# An antibody Fv against a LytTR family regulator

The target is a protein from Bacillaceae annotated as a LytTR family transcriptional regulator, and the sequence used here may be just one domain of it. The binding site spans strands, loops and a helical region, where arginines and lysines lie among a few hydrophobic side chains. The binder is a 220-residue antibody Fv. Nothing here was tested at the bench: all structures and all effects on binding come from computation.

Target sequence: MRATIKLEMLVDVTAENKYAMGAEIFVAGELVKVASLYVTAESGNQAIYLAIARVLEELPNEVDSVLFRSSHRQFIKRTKLRERFEVIADGKTLYFQKVRKQHIALLLADDAIKRQADCIANI

Starting Fv: VH: DVQLQESGPSLVKPSQTLSLTCSVTGDSISSGGWSWIRKFPGNRLEYMGFVDHDGDIDYNPSLKSRISITRDTSKNQYYLDLNSVTTEDTATYYCANNEGSYWGQGTLVTVSA VL: DIVLTQSPATLSVTPGNSVSLSCRASQSGNILIHWYQQKSHESPRLLIKYNDELESGIPSRFSGSGSGTDFTLSINSVETEDFGMYFCQQLSDLPYTFGGGTKLEIK

This is the structural model for those sequences.
């Protein structure tokens, strides 16, 4: 079973080392969860790593492959990115694709900046 | 409907610069990524490079010394410049979105003395 | 660069029969493949995205499968409009290379 994750990142320019991540979590083509994550990280790469790890924890056990889609440049050619995430994939096959800006995921990231806290909601 | 259309010269002399324009309608080029692909005689396709929604570019390493992809968001156009062409650059040139769902008609560019 | 090897180079089929087209990647590691059809004097047409997702407006007789390094485009009950070239493209690492193509022709 495949999950598809629309993932977007914003930098909180008003705070040092704060990043916001918005995620729409689709399982078998249906939206099942949304996430607004507010993370402390030393870099955007670390923030994305932490967000991916957090999203993987929210997936049903039946999911064995995950497609992450983001407008972030890190999704273009990151063979090392894939290797790094395989450690936390727990046997799931992870795919990454660079896509155009994803409006709702960006709104979820902006919500995380406004809340300065995580929010995860079932649909 | 999103539409892409290539324009530019059909004949270019060796050592000159090949310059093409892709005009996009029905979508803003600032919200997506846009590619150039070429098809050689013999049905071989080559991915040349792209410009993304932030204006960032990446090129096929085999072309990196000769290629430039730029855009003009006010005209909703993006461009290919290929320097120092040879007859081996003779191909049909396509513009396409990065997802591959929209392609231009293609334009044949012949490089000949 | 990831090299995609498509086989066979040419496939002859009688309309109504089913076929499978192969695309093999030179490198392992979770490869994403798109499949395109290109008829004479036309631009490529996206058929299958992300290995197995049918593009909107494409007939359901087309399907994609595979993972790792081996990928397949299947056409169930080939129709006369299906003849032409078929290309795979990988979208995992730049440059986003294409396979050499398979020509599907009438037997």
């Amino acid at each position: 079973m495949r999950a598809t994750i629309k993932l977007e990142m914003l930098v909180d320019v008003t705070a040092e080392n704060k990043y916001a991540m918005g995620a729409e979590i689709f399982v078998a083509g249906e939206l099942v969860k949304v996430a607004s994550l507010y993370v402390t990280a030393e870099s955007g790469n670390q923030a994305i790593y932490l967000a991916i790890a957090r999203v993987l924890e929210e997936l049903p056990n039946e999911v064995d492959s995950v497609l992450f889609r983001s407008s972030h440049r890190q999704f273009i050619k990151r063979t090392k990115l894939r290797e790094r995430f395989e450690v936390i994939a727990d046997g799931k096959t992870l795919y990454f694709q660079k896509v155009r800006k994803q409006h709702i995921a960006l709104l979820l990231a902006d919500d995380a900046i406004k809340r300065q806290a995580d929010c995860i909601a079932n649909i | 409907d999103v539409q892409l259309q290539e324009s530019g010269p059909s004949l270019v002399k060796p050592s000159q610069t090949l310059s093409l324009t892709c005009s996009v309608t029905g979508d803003s080029i600032s919200s997506g990524g846009w590619s150039w692909i070429r098809k050689f005689p013999g049905n071989r396709l080559e991915y040349m490079g792209f410009v993304d929604h932030d204006g960032d570019i990446d090129y096929n390493p085999s072309l990196k010394s000769r290629i430039s992809i730029t855009r003009d968001t006010s005209k909703n156009q993006y461009y290919l410049d290929l320097n120092s062409v040879t007859t081996e650059d003779t191909a049909t040139y396509y513009c396409a979105n990065n997802e591959g769902s929209y392609w231009g008609q293609g334009t044949l560019v012949t490089v000949s003395a | 660069d990831i090299v995609l090897t498509q086989s066979p180079a040419t496939l002859s089929v009688t309309p109504g029969n089913s076929v499978s087209l192969s695309c093999r990647a030179s490198q392992s590691g979770n490869i994403l493949i798109h499949w395109y059809q290109q008829k004479s004097h036309e631009s490529p047409r996206l058929l299958i995205k992300y290995n197995d997702e049918l593009e909107s407006g494409i007939p359901s007789r087309f399907s994609g499968s595979g993972s790792g390094t081996d990928f397949t485009l299947s056409i169930n009950s080939v129709e006369t409009e299906d003849f032409g070239m078929y290309f795979c493209q990988q979208l995992s690492d730049l440059p986003y290379t294409f396979g050499g193509g398979t020509k599907l022709e009438i037997k």

Residues are numbered sequentially along each chain, without an antibody numbering scheme. Binder residues are marked VH or VL, and unmarked residues belong to the target.

In the starting model, VH D27 forms a salt bridge with R100, VH D52 with K98, and VH D58 with R73 and K77, while VH F50 rests on I76. VL N30, VL L32 and VL Y50 cover the strand residues L67, T93, Y95 and Q97, and VL D52 and VL E53 both pair with R2. Each candidate below is made from the best design so far, called the parent, and compared with it.

## CDR-H1 and the light-chain loops

The first candidate, VH S28Y/VL L32V, has much lower predicted affinity than the starting Fv. In the parent, VH S28 in CDR-H1 only grazes R100, and VL L32 in CDR-L1 lies against Y95. The candidate cannot be placed on the target with confidence, so its contacts are unknown. Valine may be too short to reach the ring, or tyrosine too bulky beside R100, but the two effects cannot be separated. The starting Fv remains the parent.

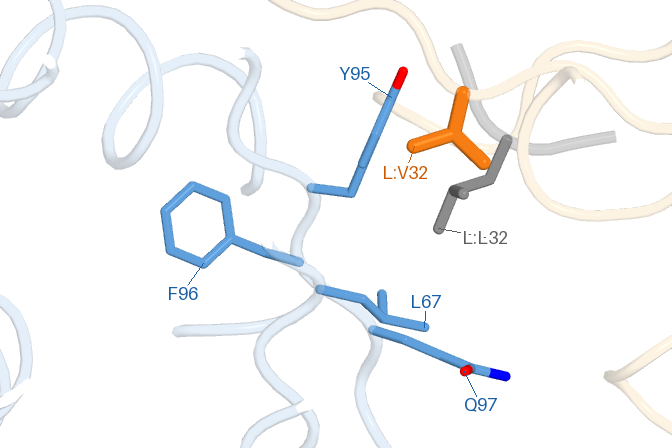
VL L32V near target L67, Y95, F96 and Q97, with the old side chain in gray, the new one in orange and target residues in blue. The close-ups each come from a single predicted structure, whose polar contacts are dashed; only those that persist from model to model count as bonds in the text.

VL Y96F, in CDR-L3, is predicted to boost binding greatly. The tyrosine made a hydrogen bond to the backbone of I76, whereas phenylalanine, lacking the hydroxyl, packs against R78. Elsewhere, VH D54 and VH D56 each gain a salt bridge with K98, and VL N30 comes to rest on R82. Giving up one hydrogen bond may let the Fv settle into a position that suits several other residues. This candidate becomes the parent.

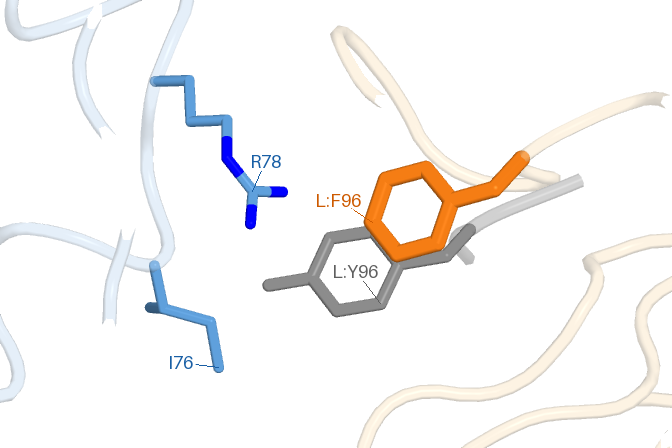
VL Y96F with target I76 and R78.

With VH W34D, at the end of CDR-H1, the Fv falls far behind in the prediction. The tryptophan made only glancing contact with R100, and the aspartate finds no stable partner despite that nearby positive charge. The salt bridges from VH D54 and VH D56 to K98 both disappear. The large ring probably supports the heavy-chain loops from within, a job that a small charged group cannot do. The mutation is dropped.

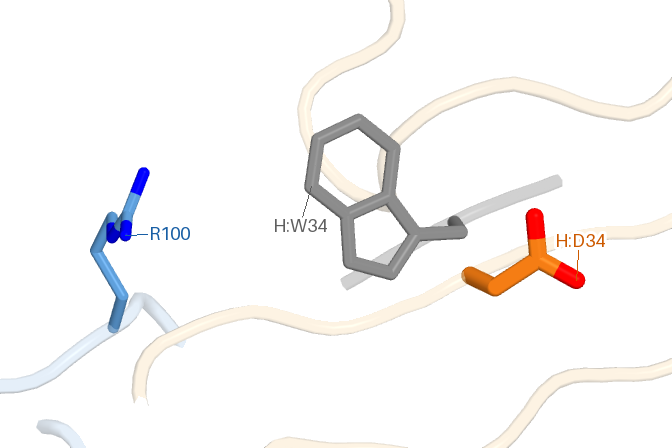
VH W34D with target R100.

VL L32P gives a poorer predicted binder and is also set aside. Leucine in this parent touches both Y95 and Q97, but proline keeps only Y95, and the Fv shifts on the target. VL Y50 picks up contact with Y95 as VL N30 loses it. Across the interface, VH H53 loses its hydrogen bond to the S71 backbone and VH D56 its salt bridge with K98. Together with the earlier valine, this suggests that leucine's reach matters here, although proline also constrains the backbone.

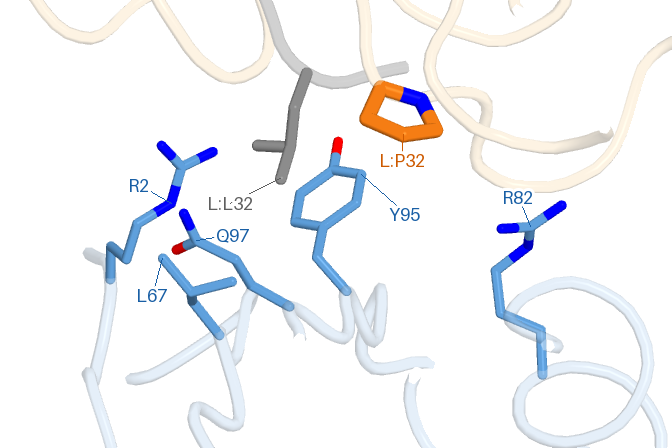
VL L32P among target R2, L67, R82, Y95 and Q97.

The pair VL I31V/VL F96M is predicted to destabilize the complex severely. At VL position 31, in CDR-L1, either side chain just brushes Y95. At VL position 96, methionine fails to hold the contact that phenylalanine made with R78. VL S92 gains a backbone hydrogen bond to R82, but the three contacts that arrived elsewhere with VL Y96F all vanish. That pattern hints that a flexible chain cannot stand in for the rigid ring, though a contribution from the valine cannot be excluded. The parent is unchanged.

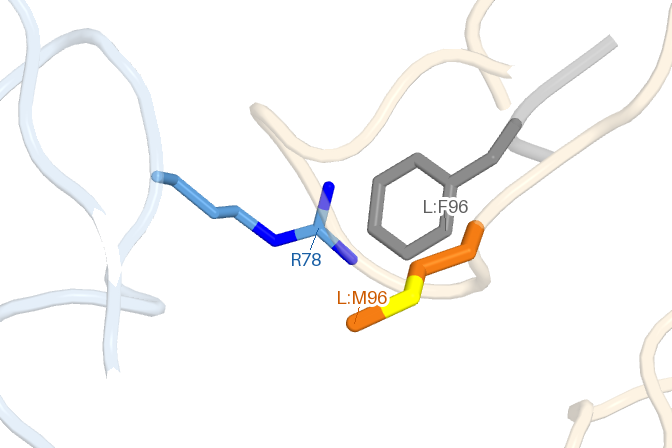
VL F96M with target R78.

## CDR-H2 and CDR-L2

Predicted affinity is far lower for VH D54Q. The aspartate, in CDR-H2, forms a salt bridge with K98, and with glutamine in its place no reliable pose emerges. Glutamine is both neutral and one carbon longer, so charge, fit or both could be responsible. The aspartate stays.

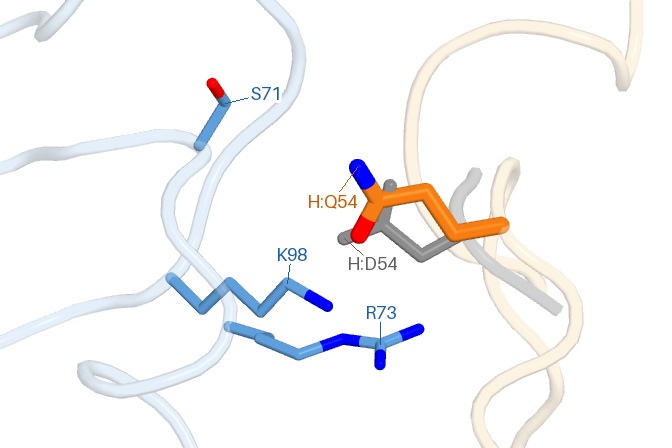
VH D54Q, laid onto the parent's pose, with target S71, R73 and K98.

VH D56R/VL E53W is predicted to diminish binding sharply, and it too leaves the docking uncertain. In the parent, VH D56 bridges R73 and K98, while VL E53 in CDR-L2 pairs with R2. Arginine would bring a positive charge up to two others, and tryptophan would replace a charge partner with a bulky neutral ring. Either could be costly, and neither is kept.

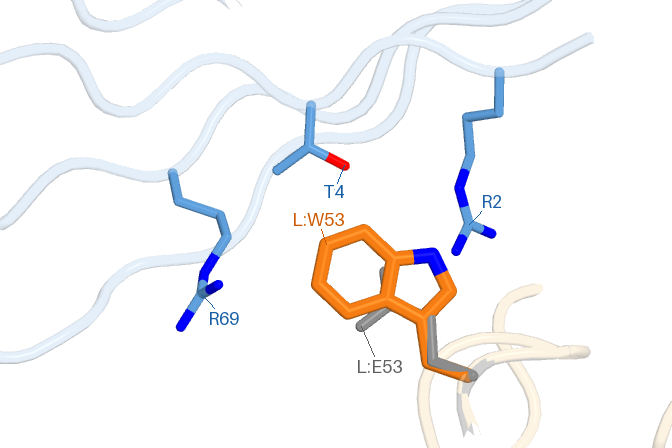
VL E53W, laid onto the parent's pose, with target R2, T4 and R69.

VH H53Y comes out far behind in the prediction. The histidine sits against S71 and makes a hydrogen bond to its backbone. The tyrosine variant docks differently, with the new ring on K6 and F26 and a hydrogen bond to E24. These contacts belong to another binding mode and are not additions to the old one. A plausible reading is that the larger ring does not fit beside S71. Histidine is retained.

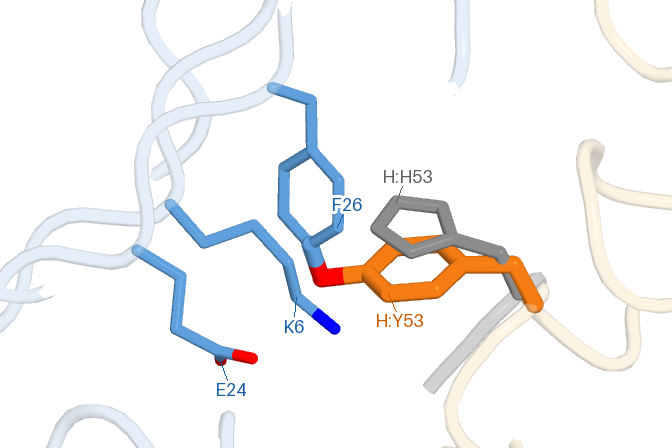
VH H53Y with target K6, E24 and F26, the old binder laid onto the new pose.

## CDR-H3 and CDR-H2

VH S101D, in CDR-H3, is predicted to stabilize the complex. Neither serine nor aspartate makes a lasting contact with the target, so direct contacts do not explain the gain. Other residues do respond: VH E99 forms a hydrogen bond to the backbone of R100, and VH D54 now packs on R73 and bonds to it through its own backbone. The aspartate may adjust the loop, or add a longer-range attraction to this basic surface. The new parent carries VL Y96F and VH S101D.

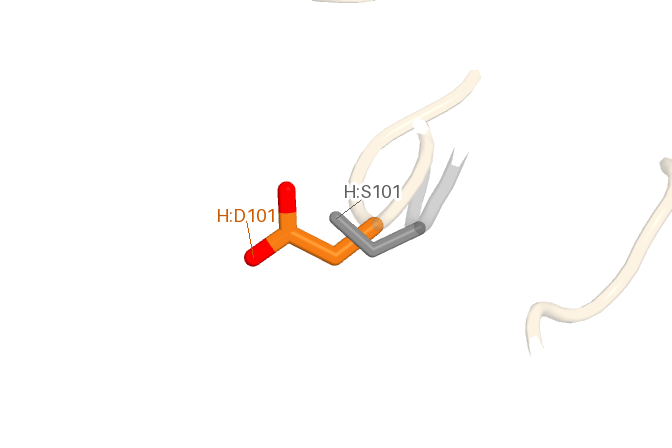
VH S101D, with no target residue close enough to be drawn.

For VH D54N, predicted affinity is lower. Asparagine is nearly the same shape as aspartate, and it preserves both the packing and the backbone hydrogen bond with R73. With K98, however, the salt bridge becomes an ordinary hydrogen bond. This comparison is cleaner than the glutamine one and points to the negative charge itself as useful. The glutamine's larger penalty, seen on an earlier parent, may reflect its extra length. The parent keeps its aspartate.

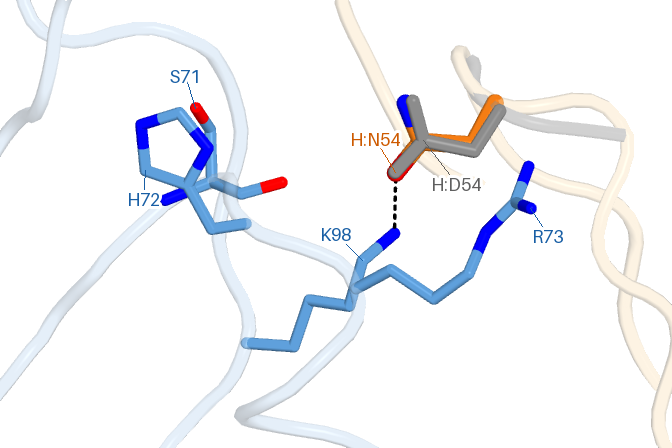
VH D54N with target S71, H72, R73 and K98.

## CDR-L3 and the heavy-chain loops

VL D93Y makes a much poorer predicted binder. The aspartate in CDR-L3 forms a hydrogen bond with T79, while tyrosine lies against R78 and R82 and bonds to the latter. VL N30 gains a hydrogen bond to E86, and VL L94 and VL F96 pack on I76. On the heavy-chain side, though, VH H53 loses its bond to S71 and VH D54 its hold on R73. The ring seems to draw the Fv toward the helical region at the expense of CDR-H2, and it removes a negative charge near two arginines. It is not carried forward, despite its new contacts.

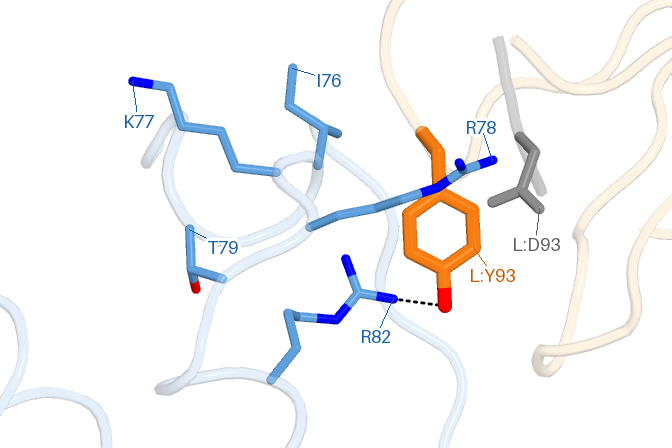
VL D93Y with target I76, K77, R78, T79 and R82.

VH S31G/VH D54N is predicted to diminish binding greatly. VH S31, in CDR-H1, makes a backbone-to-backbone hydrogen bond with K101, whereas glycine merely skims R100 and K101. The asparagine now hardly reaches R73 and no longer engages K98. VH D56 also loses K98, and VL L32 and VL L91 lose Q97. Because VH D54N alone cost less on this same parent, the glycine appears to add to the damage, perhaps by loosening the loop. Both mutations are discarded.

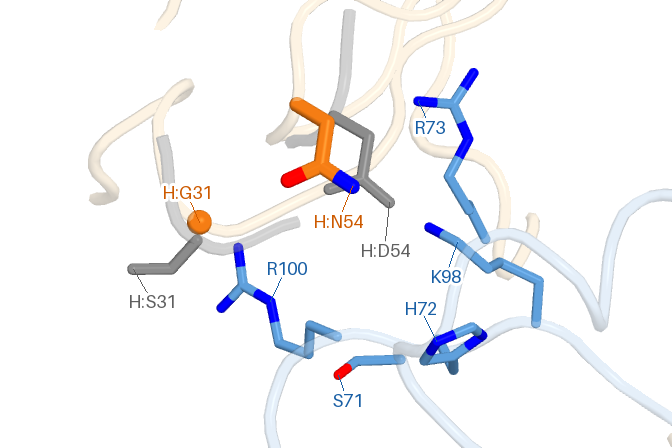
VH S31G/VH D54N with target S71, H72, R73, K98 and R100.

VH S31L/VH D58N comes out ahead in the prediction. Leucine preserves the backbone bond with K101 and adds packing against R100, whose long side chain offers a nonpolar surface. VH D58 has no steady contact in this parent, having lost its original salt bridges, and asparagine makes none either. VH E99 gains packing on V99, and VL S92 a backbone hydrogen bond to R78. The leucine offers the more visible explanation, but neither mutation was tried alone. Both pass into the new parent.

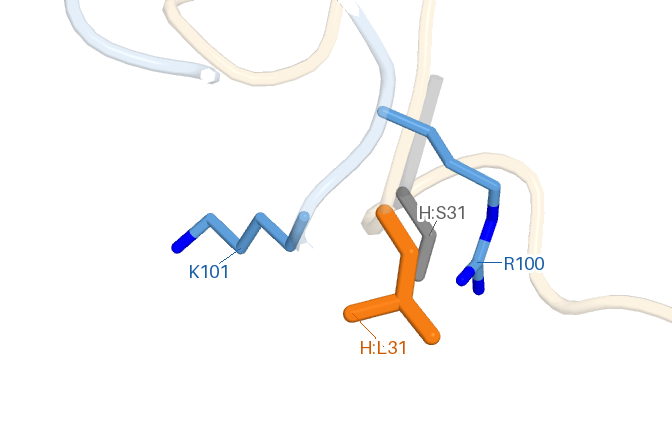
VH S31L with target R100 and K101.

With VH D56Y, predicted affinity is lower. The aspartate packs on R73 and forms salt bridges with both R73 and K98, and tyrosine keeps only the packing. VH D54 switches its salt bridge from K98 to R73 and stops packing on that arginine. VL L94 gains contact with K77, while VL N30 loses R82. As with the earlier arginine at this position, the likely problem is the loss of an acid between two basic residues. The parent stands.

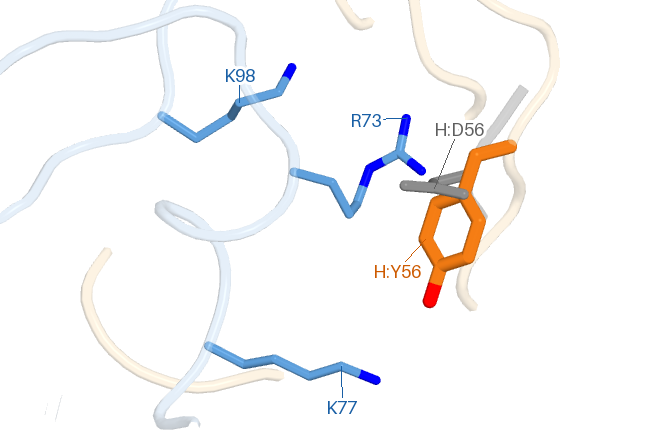
VH D56Y with target R73, K77 and K98.

## The resulting interface

The best design combines VH S31L/VH D58N/VH S101D with VL Y96F. Its predicted affinity is far higher than that of the starting Fv, and its interface is modelled with confidence.

Final Fv: VH: DVQLQESGPSLVKPSQTLSLTCSVTGDSISLGGWSWIRKFPGNRLEYMGFVDHDGDINYNPSLKSRISITRDTSKNQYYLDLNSVTTEDTATYYCANNEGDYWGQGTLVTVSA VL: DIVLTQSPATLSVTPGNSVSLSCRASQSGNILIHWYQQKSHESPRLLIKYNDELESGIPSRFSGSGSGTDFTLSINSVETEDFGMYFCQQLSDLPFTFGGGTKLEIK

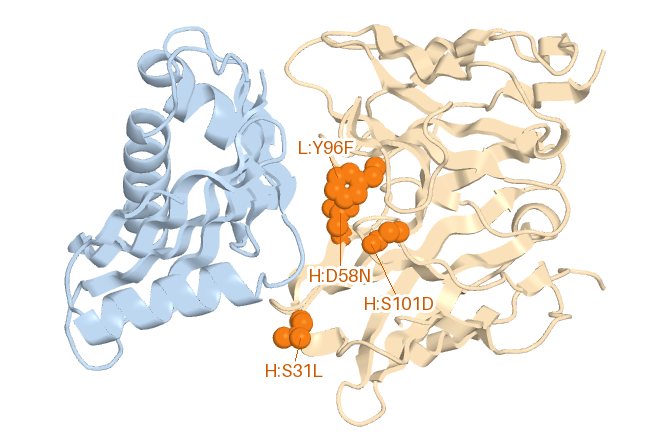
The final complex, with the target in pale blue, the binder in pale orange and the side chains that differ from the start as orange spheres.

## What the target asks of a binder

The predictions favor short acidic side chains facing the target's basic residues. The clearest case is CDR-H2, where VH D52, VH D54 and VH D56 surround K98 and the last two also touch R73. Every replacement tried at VH D54 or VH D56 lowers predicted affinity. In the final model VL D93 pairs with R78, VH D27 with R100, and VL D52 and VL E53 with R2, although the contributions of those last three were never isolated. Aspartate is also favored at VH position 101, without a direct contact.

Between the charges, the predictions favor side chains of closely matched size: histidine at VH position 53 beside S71, leucine at VL position 32 on Y95 and Q97, and probably leucine at VH position 31 on R100, with its backbone bonded to K101. VL N30 and VL Y50 cover more of the strands and VH F50 rests on I76, though none was varied. Tryptophan at VH position 34 and phenylalanine at VL position 96 are preferred even though neither holds a firm target contact in the final model, which suggests that they help position the loops.

The changes to avoid, on these predictions, are neutralizing or reversing an acid that has a basic partner, putting tyrosine in place of VH H53, VH D56 or VL D93, and introducing proline at VL position 32 or, probably, glycine at VH position 31. A new local contact appears to be worth little if it pulls CDR-H2 away from S71, R73 and K98.